Mutating an antibody against a SnoaL-like protein

The target is a SnoaL-like domain-containing protein from Bacteroidota: MDSTTTQETLHTIQNYLGALGQRDLEKLLTYFPENVDWLVPGNEEVAPWLGKKSTKKEVKAFFELLWANTEPLGAKIDHILAEDNHAVVTGEFSSRMTKTGKTYESLFSIHFTIENGLIIRYRLLEDSYGLVKALS

The starting binder is an antibody Fv, made of a VH and a VL chain: VH: QVQLVQSGAEVKKPGASVKVSCKASGYTFTDGYINWVRQAPGQGLEWMGDIFSEYNFLQYDKKFQGRVTMTRDTSISTAYMELSRLRSDDTAVYYCARVLAEESYFGSFDVWGQGTTVTVSS VL: DIQMTQSPSFLSASVGDRVTITCRASQGIRNRLAWYQQKPEKAPKRLIYAASNLHSGVPSRFSGSGSGTEFTLTISSLQPEDFATYYCQQNRLLPLTFGQGTKLEIK

Co-folded model of the target and the binder:
């Protein structure tokens, strides 16, 4: 695997992050295949959008439920690291929980596997304890 | 030394668009964010949005969503802000300003461009 | 959005005076506050970041303090070049927001 594959990976990540920052759900879904290996771990009883997803339809539902329950207050990207078809994005974000009015601030890392310009594997890690506190 | 140099003053009619450029020098352009801030005559400062220079990641203030477009060209170390469907109350000085990526949180503006006056009049 | 309110909006003082400008946030912003100085027809210039850290090249007569919701900019002995408008700015949450400004003029 070579620098051309790494550049294609970065291009996909850049476009995905652009759509995510604009909250453009239709566009951001174009970066996922019909079947995807998705996980955002955490307490699914308190935050029902979390957990494992297997389809683009389920990924769509994740964002719909997330944005119905949170108001994004901004994000900052620290690093984008890529090697071949794998990438990691690190940073921090803030959201207001609609139900409680509390502000949730978290570091994050998103781990990607890219094939043919599509995100086939997605792992978002965040402060799960902080999320439970903000939702409680 | 670190500089942000902006394009010159613009006079526009209502309904037009304006595109302001911001050229960086004296630092690695991809190491930070370019923010856009405006100031109407006799008024305070108003943040419009930011763009991460290395990647096309950007965030707009909700009030400009749908009218503002921020871009950059890393090959010439230049950021751009375009505001469409101009109104007379868009008359202001438009500044670009830098936040370094290693600053924690959303940061503050350590370097400012000189400002670009945009006048919108009939 | 986090509202930033400065006091006073206008201040008249003499060279050599000690001046204090306050900034109140509508909700807690920890230490995520900056102060800027702006002279007529010039871009703002950062004085203070993270509530209390002096930006490189800024004279030591400027100081900042506070955390949470209440912040102060102090000028210990005014100089002729200090007559300007001063803004606070929070950077805890987007959108970034500024105080309305404090104009400091010669008495």
């Amino acid at each position: 695997m070579d620098s051309t594959t790494t550049q294609e990976t970065l291009h996909t990540i850049q476009n995905y992050l652009g759509a995510l920052g604009q909250r453009d759900l239709e566009k951001l879904l174009t970066y996922f295949p019909e079947n995807v290996d998705w996980l955002v771990p955490g307490n699914e009883e308190v935050a029902p959008w979390l957990g494992k997803k297997s389809t683009k339809k389920e990924v769509k539902a994740f964002f719909e439920l997330l944005w119905a329950n949170t108001e994004p207050l901004g994000a900052k990207i620290d690093h984008i690291l890529a090697e071949d078809n794998h990438a990691v994005v690190t940073g921090e974000f803030s959201s207001r929980m609609t139900k409680t009015g509390k502000t949730y601030e978290s570091l994050f890392s998103i781990h990607f596997t890219i094939e043919n310009g599509l995100i086939i594997r997605y792992r978002l890690l965040e402060d799960s304890y902080g999320l439970v506190k903000a939702l409680s | 030394q670190v500089q942000l140099v902006q394009s010159g003053a613009e006079v526009k009619k209502p309904g037009a668009s304006v595109k302001v450029s911001c050229k960086a020098s004296g630092y690695t352009f991809t190491d930070g964010y370019i923010n856009w801030v405006r100031q109407a005559p006799g008024q305070g400062l108003e943040w419009m949005g930011d763009i991460f220079s290395e990647y096309n990641f950007l965030q707009y203030d909700k009030k400009f969503q749908g009218r503002v477009t921020m871009t950059r060209d890393t090959s010439i170390s230049t950021a751009y802000m375009e505001l469409s469907r101009l109104r007379s109350d868009d008359t202001a000085v438009y500044y670009c300003a830098r936040v370094l990526a290693e600053e924690s949180y959303f940061g503050s503006f350590d370097v400012w461009g000189q400002g670009t006056t945009v006048t919108v009049s009939s | 959005d986090i509202q930033m309110t400065q006091s006073p909006s206008f201040l008249s003082a003499s060279v050599g005076d000690r001046v204090t400008i306050t900034c109140r946030a509508s909700q807690g912003i920890r230490n995520r506050l900056a102060w800027y100085q702006q002279k007529p027809e010039k871009a703002p210039k950062r004085l203070i970041y993270a509530a209390s850290n002096l930006h490189s090249g800024v004279p030591s007569r400027f100081s900042g303090s506070g955390s949470g919701t209440e912040f102060t900019l102090t000028i210990s002995s005014l100089q002729p070049e200090d007559f300007a408008t001063y803004y606070c700015q929070q950077n805890r949450l987007l959108p970034l927001t500024f105080g309305q400004g404090t104009k400091l003029e010669i008495k």

Antibody residues carry a VH or VL label, and the rest belong to the target. Numbering runs sequentially along each chain and follows no antibody scheme. Every structure and binding outcome here is computed, with nothing measured at the bench.

The site combines a helix, around Gln14 to Gln22, with a stretch of strand that includes Leu73 to Ile80. In the starting model, VH CDR2 reaches across both, VH CDR3 meets Lys76, and VL CDR3 sits by Leu73 and Glu105. Each variant is compared with the template, the best design so far.

Problem: VH Phe57 rests against Leu17, Ala75 and Ile77. What does VH Phe57→Ser do?

Solution: The variant is predicted to bind far worse, and the template stays. No reliable pose emerges, but serine is probably too small and polar to cover this hydrophobic patch between helix and strand.

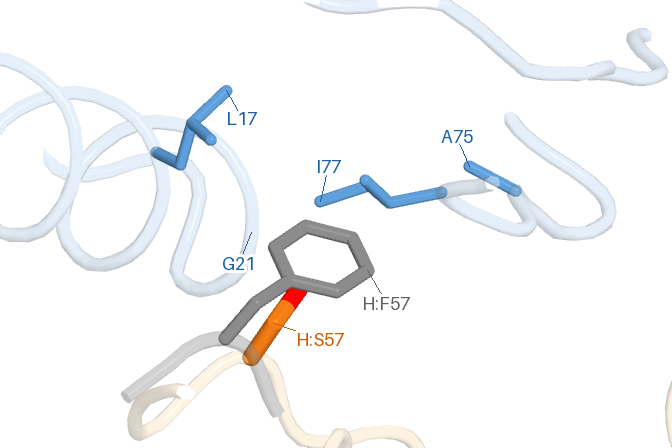
VH Phe57→Ser beside Leu17, Gly21, Ala75 and Ile77, with the old side chain gray, the new one orange and target residues blue. Dashes in these pictures mark polar contacts in a single prediction; the description keeps to bonds found in a majority of the models.

Problem: VH Phe52 leans on Ile77. How does VH Phe52→Asp fare?

Solution: It is predicted to bind far better and becomes the template. The aspartate only grazes Ile77, but its neighbours rearrange. VH Tyr55 leaves Gln14 for Ile77 and His79, and VH Asn56 gains a hydrogen bond to the Gln14 backbone. Farther off, VL Leu93 loses Thr103. The bulky ring may have kept the VH loop from settling.

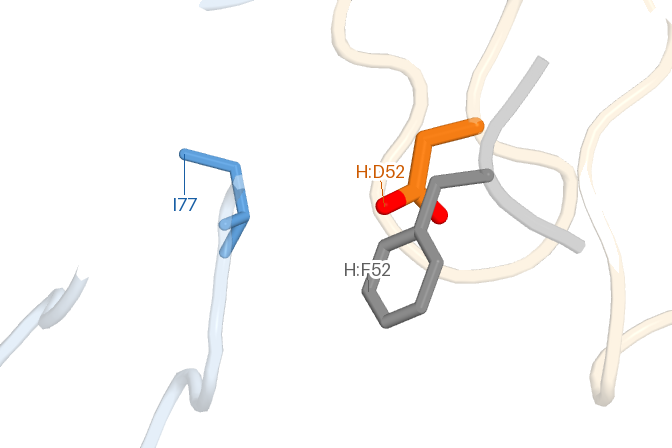
VH Phe52→Asp beside Ile77.

Problem: VH Gln59 touches Gly74 and Ala75 and hydrogen-bonds to the Ala75 backbone. What happens with VH Gln59→Arg?

Solution: Predicted binding is far worse, so glutamine stays. The complex cannot be placed with confidence. A longer, charged side chain plausibly fails to meet the strand backbone as the amide does.

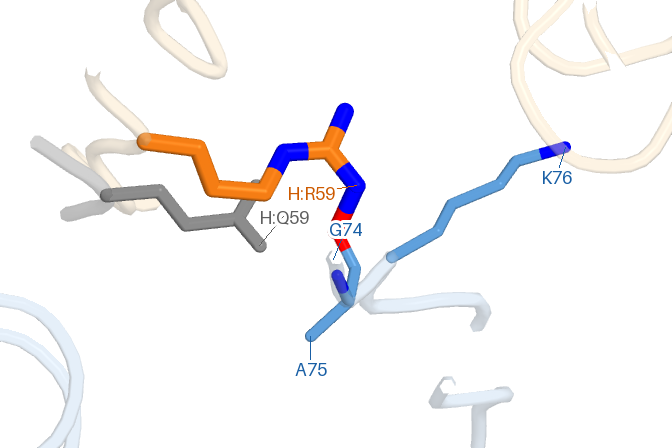
VH Gln59→Arg with Gly74, Ala75 and Lys76.

Problem: VL Leu93 lies against Leu73. What comes of swapping in its isomer, VL Leu93→Ile?

Solution: This variant is predicted to bind worse and is dropped. Isoleucine still meets Leu73, and VH Gln65 gains a hydrogen bond to Gln22. However, VH Glu54 and VH Asn56 lose their bonds to Gln14, and VH Leu58 leaves Gly18. Branching nearer the backbone may shift how the whole antibody sits.

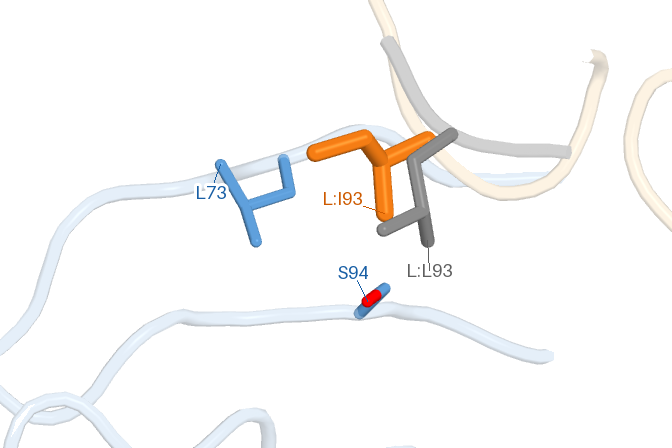
VL Leu93→Ile with Leu73 and Ser94.

Problem: What if that same contact with Leu73 is given a charge, through VL Leu93→Asp?

Solution: The prediction is again for worse binding, and leucine remains. Aspartate keeps the Leu73 contact and forms a salt bridge with Arg96, yet the same VH contacts with Gln14 and Gly18 disappear. The bridge apparently cannot repay those losses or the cost of partly burying a charge.

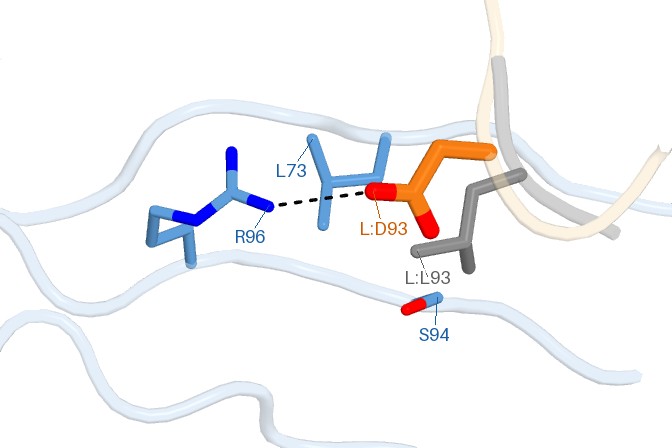
VL Leu93→Asp with Leu73, Ser94 and Arg96.

Problem: VH Leu58 covers Gly18 and Gly21 on the helix. What is the effect of VH Leu58→Pro?

Solution: The variant is predicted to bind better, and proline joins VH Asp52 in the template. It covers the same glycines, while VH Phe57 now also reaches Leu20 and Gly21. VH Tyr105 loses contact with Glu92. Glycines leave a helix face open to close approach, and a compact, rigid proline may hold the loop snugly there.

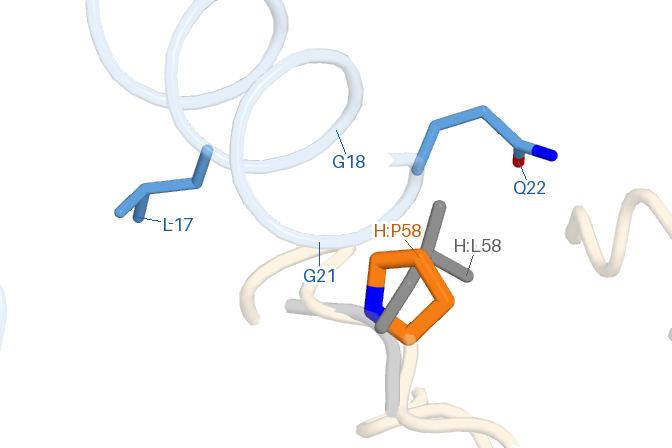
VH Leu58→Pro with Leu17, Gly18, Gly21 and Gln22.

Problem: VH Phe57 now touches Leu17, Leu20, Gly21, Ala75 and Ile77. How does VH Phe57→Gln compare?

Solution: It is predicted to bind far worse and is set aside. Glutamine retains only Leu17 and Ile77. VH Tyr55 gains a hydrogen bond to the Ile80 backbone, but the loop loses its bonds to Gln14 and VH Pro58 slips off Gly18. As with serine, the likely cause is the loss of a broad hydrophobic surface.

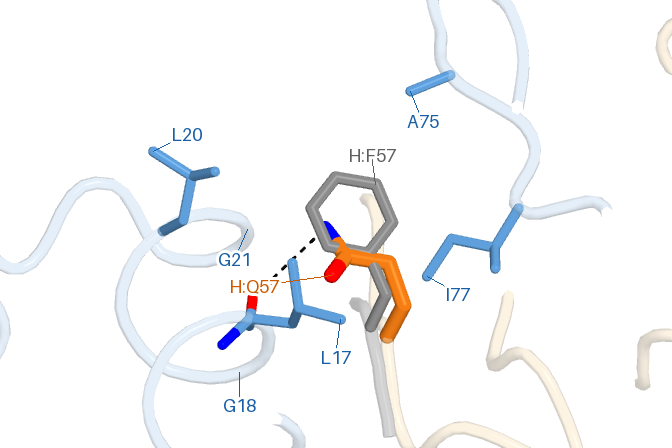
VH Phe57→Gln among Leu17, Gly18, Leu20, Gly21, Ala75 and Ile77.

Problem: VH Tyr33 lies along Lys76. What follows from VH Tyr33→Met?

Solution: Predicted binding is about the same, and the template is unchanged. Methionine makes no lasting target contact, VH Pro58 loses Gly18, and VH Tyr105 regains Glu92. The tyrosine's contact with Lys76 seems dispensable.

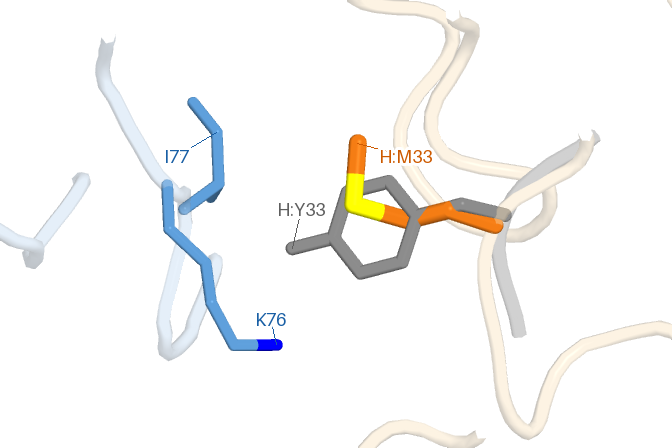
VH Tyr33→Met near Lys76 and Ile77.

Problem: VH Pro58 sits over Gly18 and Gly21. What does VH Pro58→Ile bring?

Solution: This one is predicted to bind worse, so proline is kept. Isoleucine merely brushes Gly21 and Gln22. VH Phe57 loses Leu20, and the hydrogen bonds from VH Asn56 to Gln14 and VH Tyr60 to Gln22 vanish. New VH Tyr105 contacts with Gly74, Glu92 and Phe93 do not compensate. This supports the idea that proline shapes the loop to the helix.

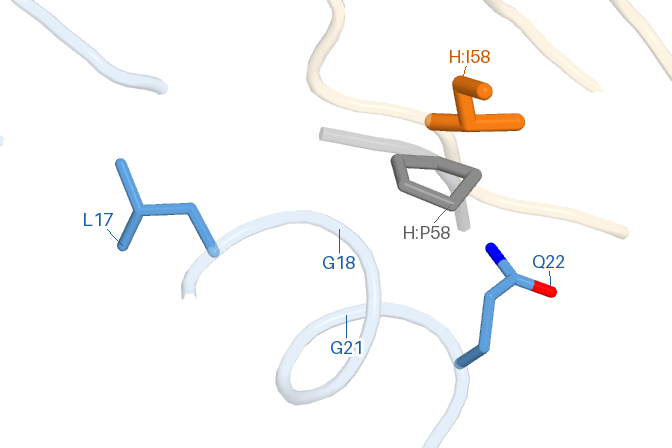
VH Pro58→Ile with Leu17, Gly18, Gly21 and Gln22.

Problem: VH Tyr105 makes glancing contact with Lys76. Where does VH Tyr105→Arg lead?

Solution: The variant is predicted to bind about as well as the template, which stays. Arginine lies more fully against Lys76, and nothing else shifts. Any packing gain may be offset by pairing two positive charges.

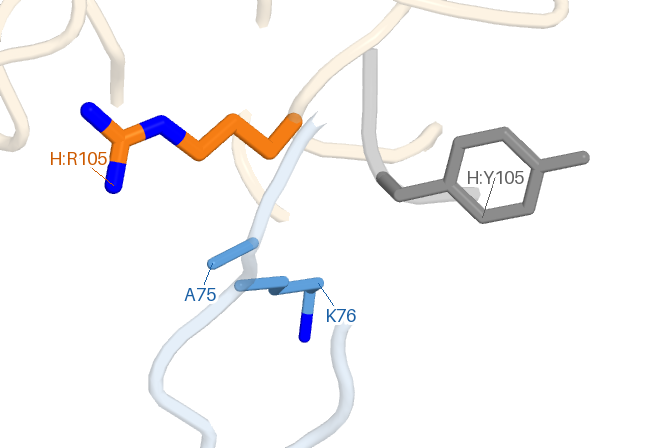
VH Tyr105→Arg near Ala75 and Lys76.

Problem: VH Gln59 contacts Ala75 and hydrogen-bonds to its backbone. What about VH Gln59→Leu?

Solution: Binding is predicted to be far worse, and the mutation is discarded. Leucine still touches Ala75 but cannot make the hydrogen bond. VH Tyr33 also loses Lys76, while VH Tyr105 picks up Glu92 and Phe93. Together with the arginine result, this suggests that the strand needs a neutral hydrogen-bonding partner of suitable length.

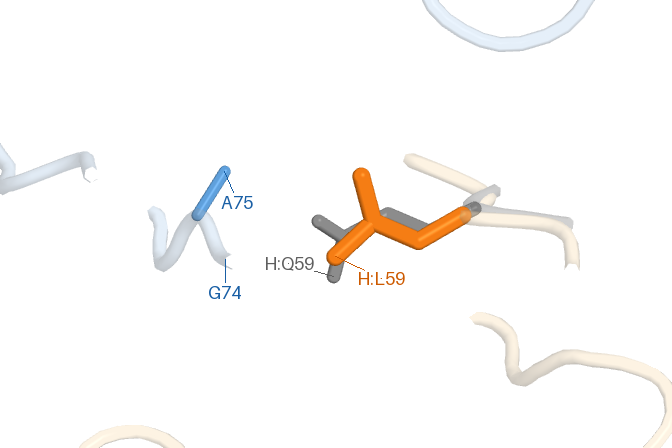
VH Gln59→Leu with Gly74 and Ala75.

Problem: VL Leu93 contacts only Leu73. How does VL Leu93→Phe turn out?

Solution: Predicted binding hardly changes, and leucine is retained. The ring reaches Ser94, Thr103 and Glu105 as well as Leu73, with no evident benefit. Unlike isoleucine and aspartate, it leaves the VH contacts intact, which may be why it is tolerated.

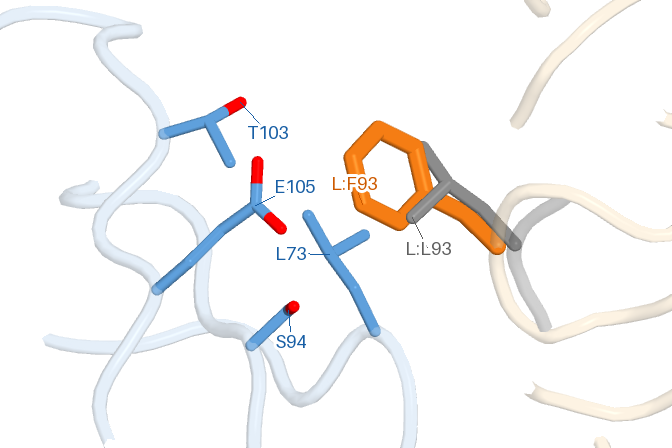
VL Leu93→Phe with Leu73, Ser94, Thr103 and Glu105.

Problem: VH Ala101 just grazes Lys76. What does an acid do here, in VH Ala101→Glu?

Solution: The variant is predicted to bind much like the template and is not adopted. Glutamate finds no steady partner on the target, not even Lys76, and VH Gln65 loses its contact with Arg23. The new charge probably stays in solvent.

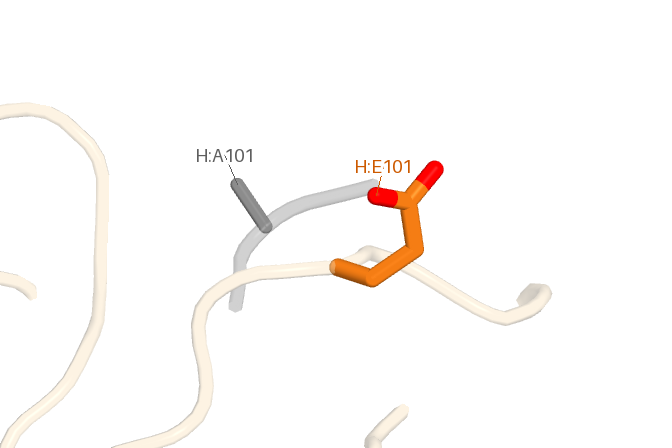
VH Ala101→Glu, with no target residue close enough to draw.

Problem: What if the same alanine by Lys76 takes a positive charge, in VH Ala101→Arg?

Solution: It is predicted to bind better and becomes the template. Arginine only skims Ile77, and no other contacts change, so the contacts do not explain the gain.

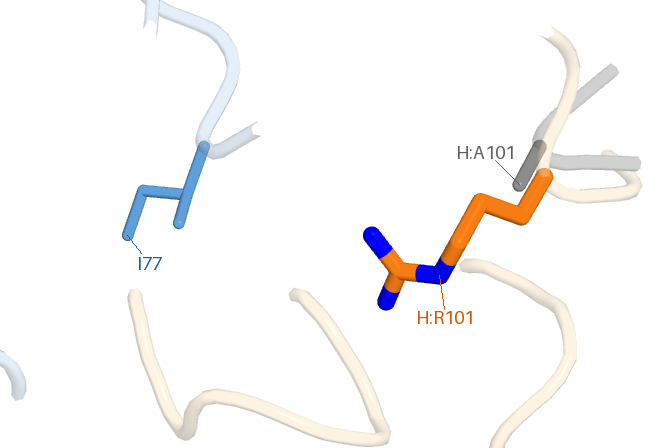
VH Ala101→Arg near Ile77.

The best design of the series carries VH Phe52→Asp + VH Leu58→Pro + VH Ala101→Arg. It is predicted to bind far better than the start, with a confidently modelled interface.

Its sequence is: VH: QVQLVQSGAEVKKPGASVKVSCKASGYTFTDGYINWVRQAPGQGLEWMGDIDSEYNFPQYDKKFQGRVTMTRDTSISTAYMELSRLRSDDTAVYYCARVLREESYFGSFDVWGQGTTVTVSS VL: DIQMTQSPSFLSASVGDRVTITCRASQGIRNRLAWYQQKPEKAPKRLIYAASNLHSGVPSRFSGSGSGTEFTLTISSLQPEDFATYYCQQNRLLPLTFGQGTKLEIK

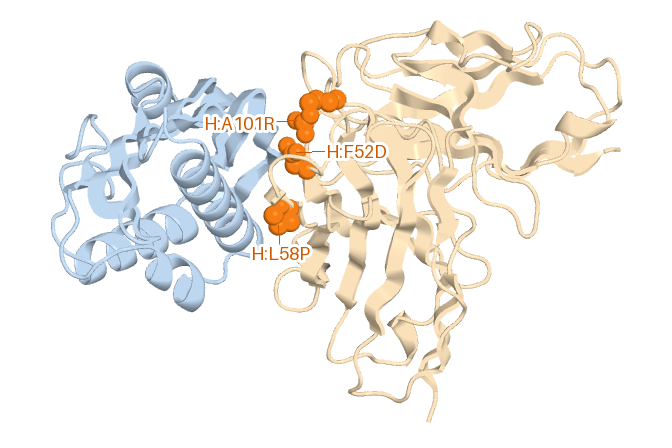
The final complex, with the target pale blue, the antibody pale orange and the side chains that differ from the start as orange spheres.

What does this target want from a binder? The predictions favor a VH CDR2 loop fitted closely to both helix and strand. That means a large hydrophobic ring at VH 57 for the patch around Leu17, Ala75 and Ile77, proline at VH 58 against the helix glycines, and glutamine at VH 59 to bond with the Ala75 backbone. They also favor the smaller aspartate over phenylalanine at VH 52 and, for unclear reasons, arginine at VH 101.

At VL 93, leucine or phenylalanine suits Leu73 in the models, while VH 33 and VH 105 each tolerate the one replacement tried. VH Phe106 and VL Leu94 along the strand, and the salt bridge from VL Arg92 to Glu105, are present at both start and finish but remain untested. The predictions argue against serine or glutamine at VH 57, isoleucine in place of proline at VH 58, arginine or leucine at VH 59, and isoleucine or aspartate at VL 93. More broadly, they favor keeping the loop's hold on the helix over adding isolated contacts elsewhere.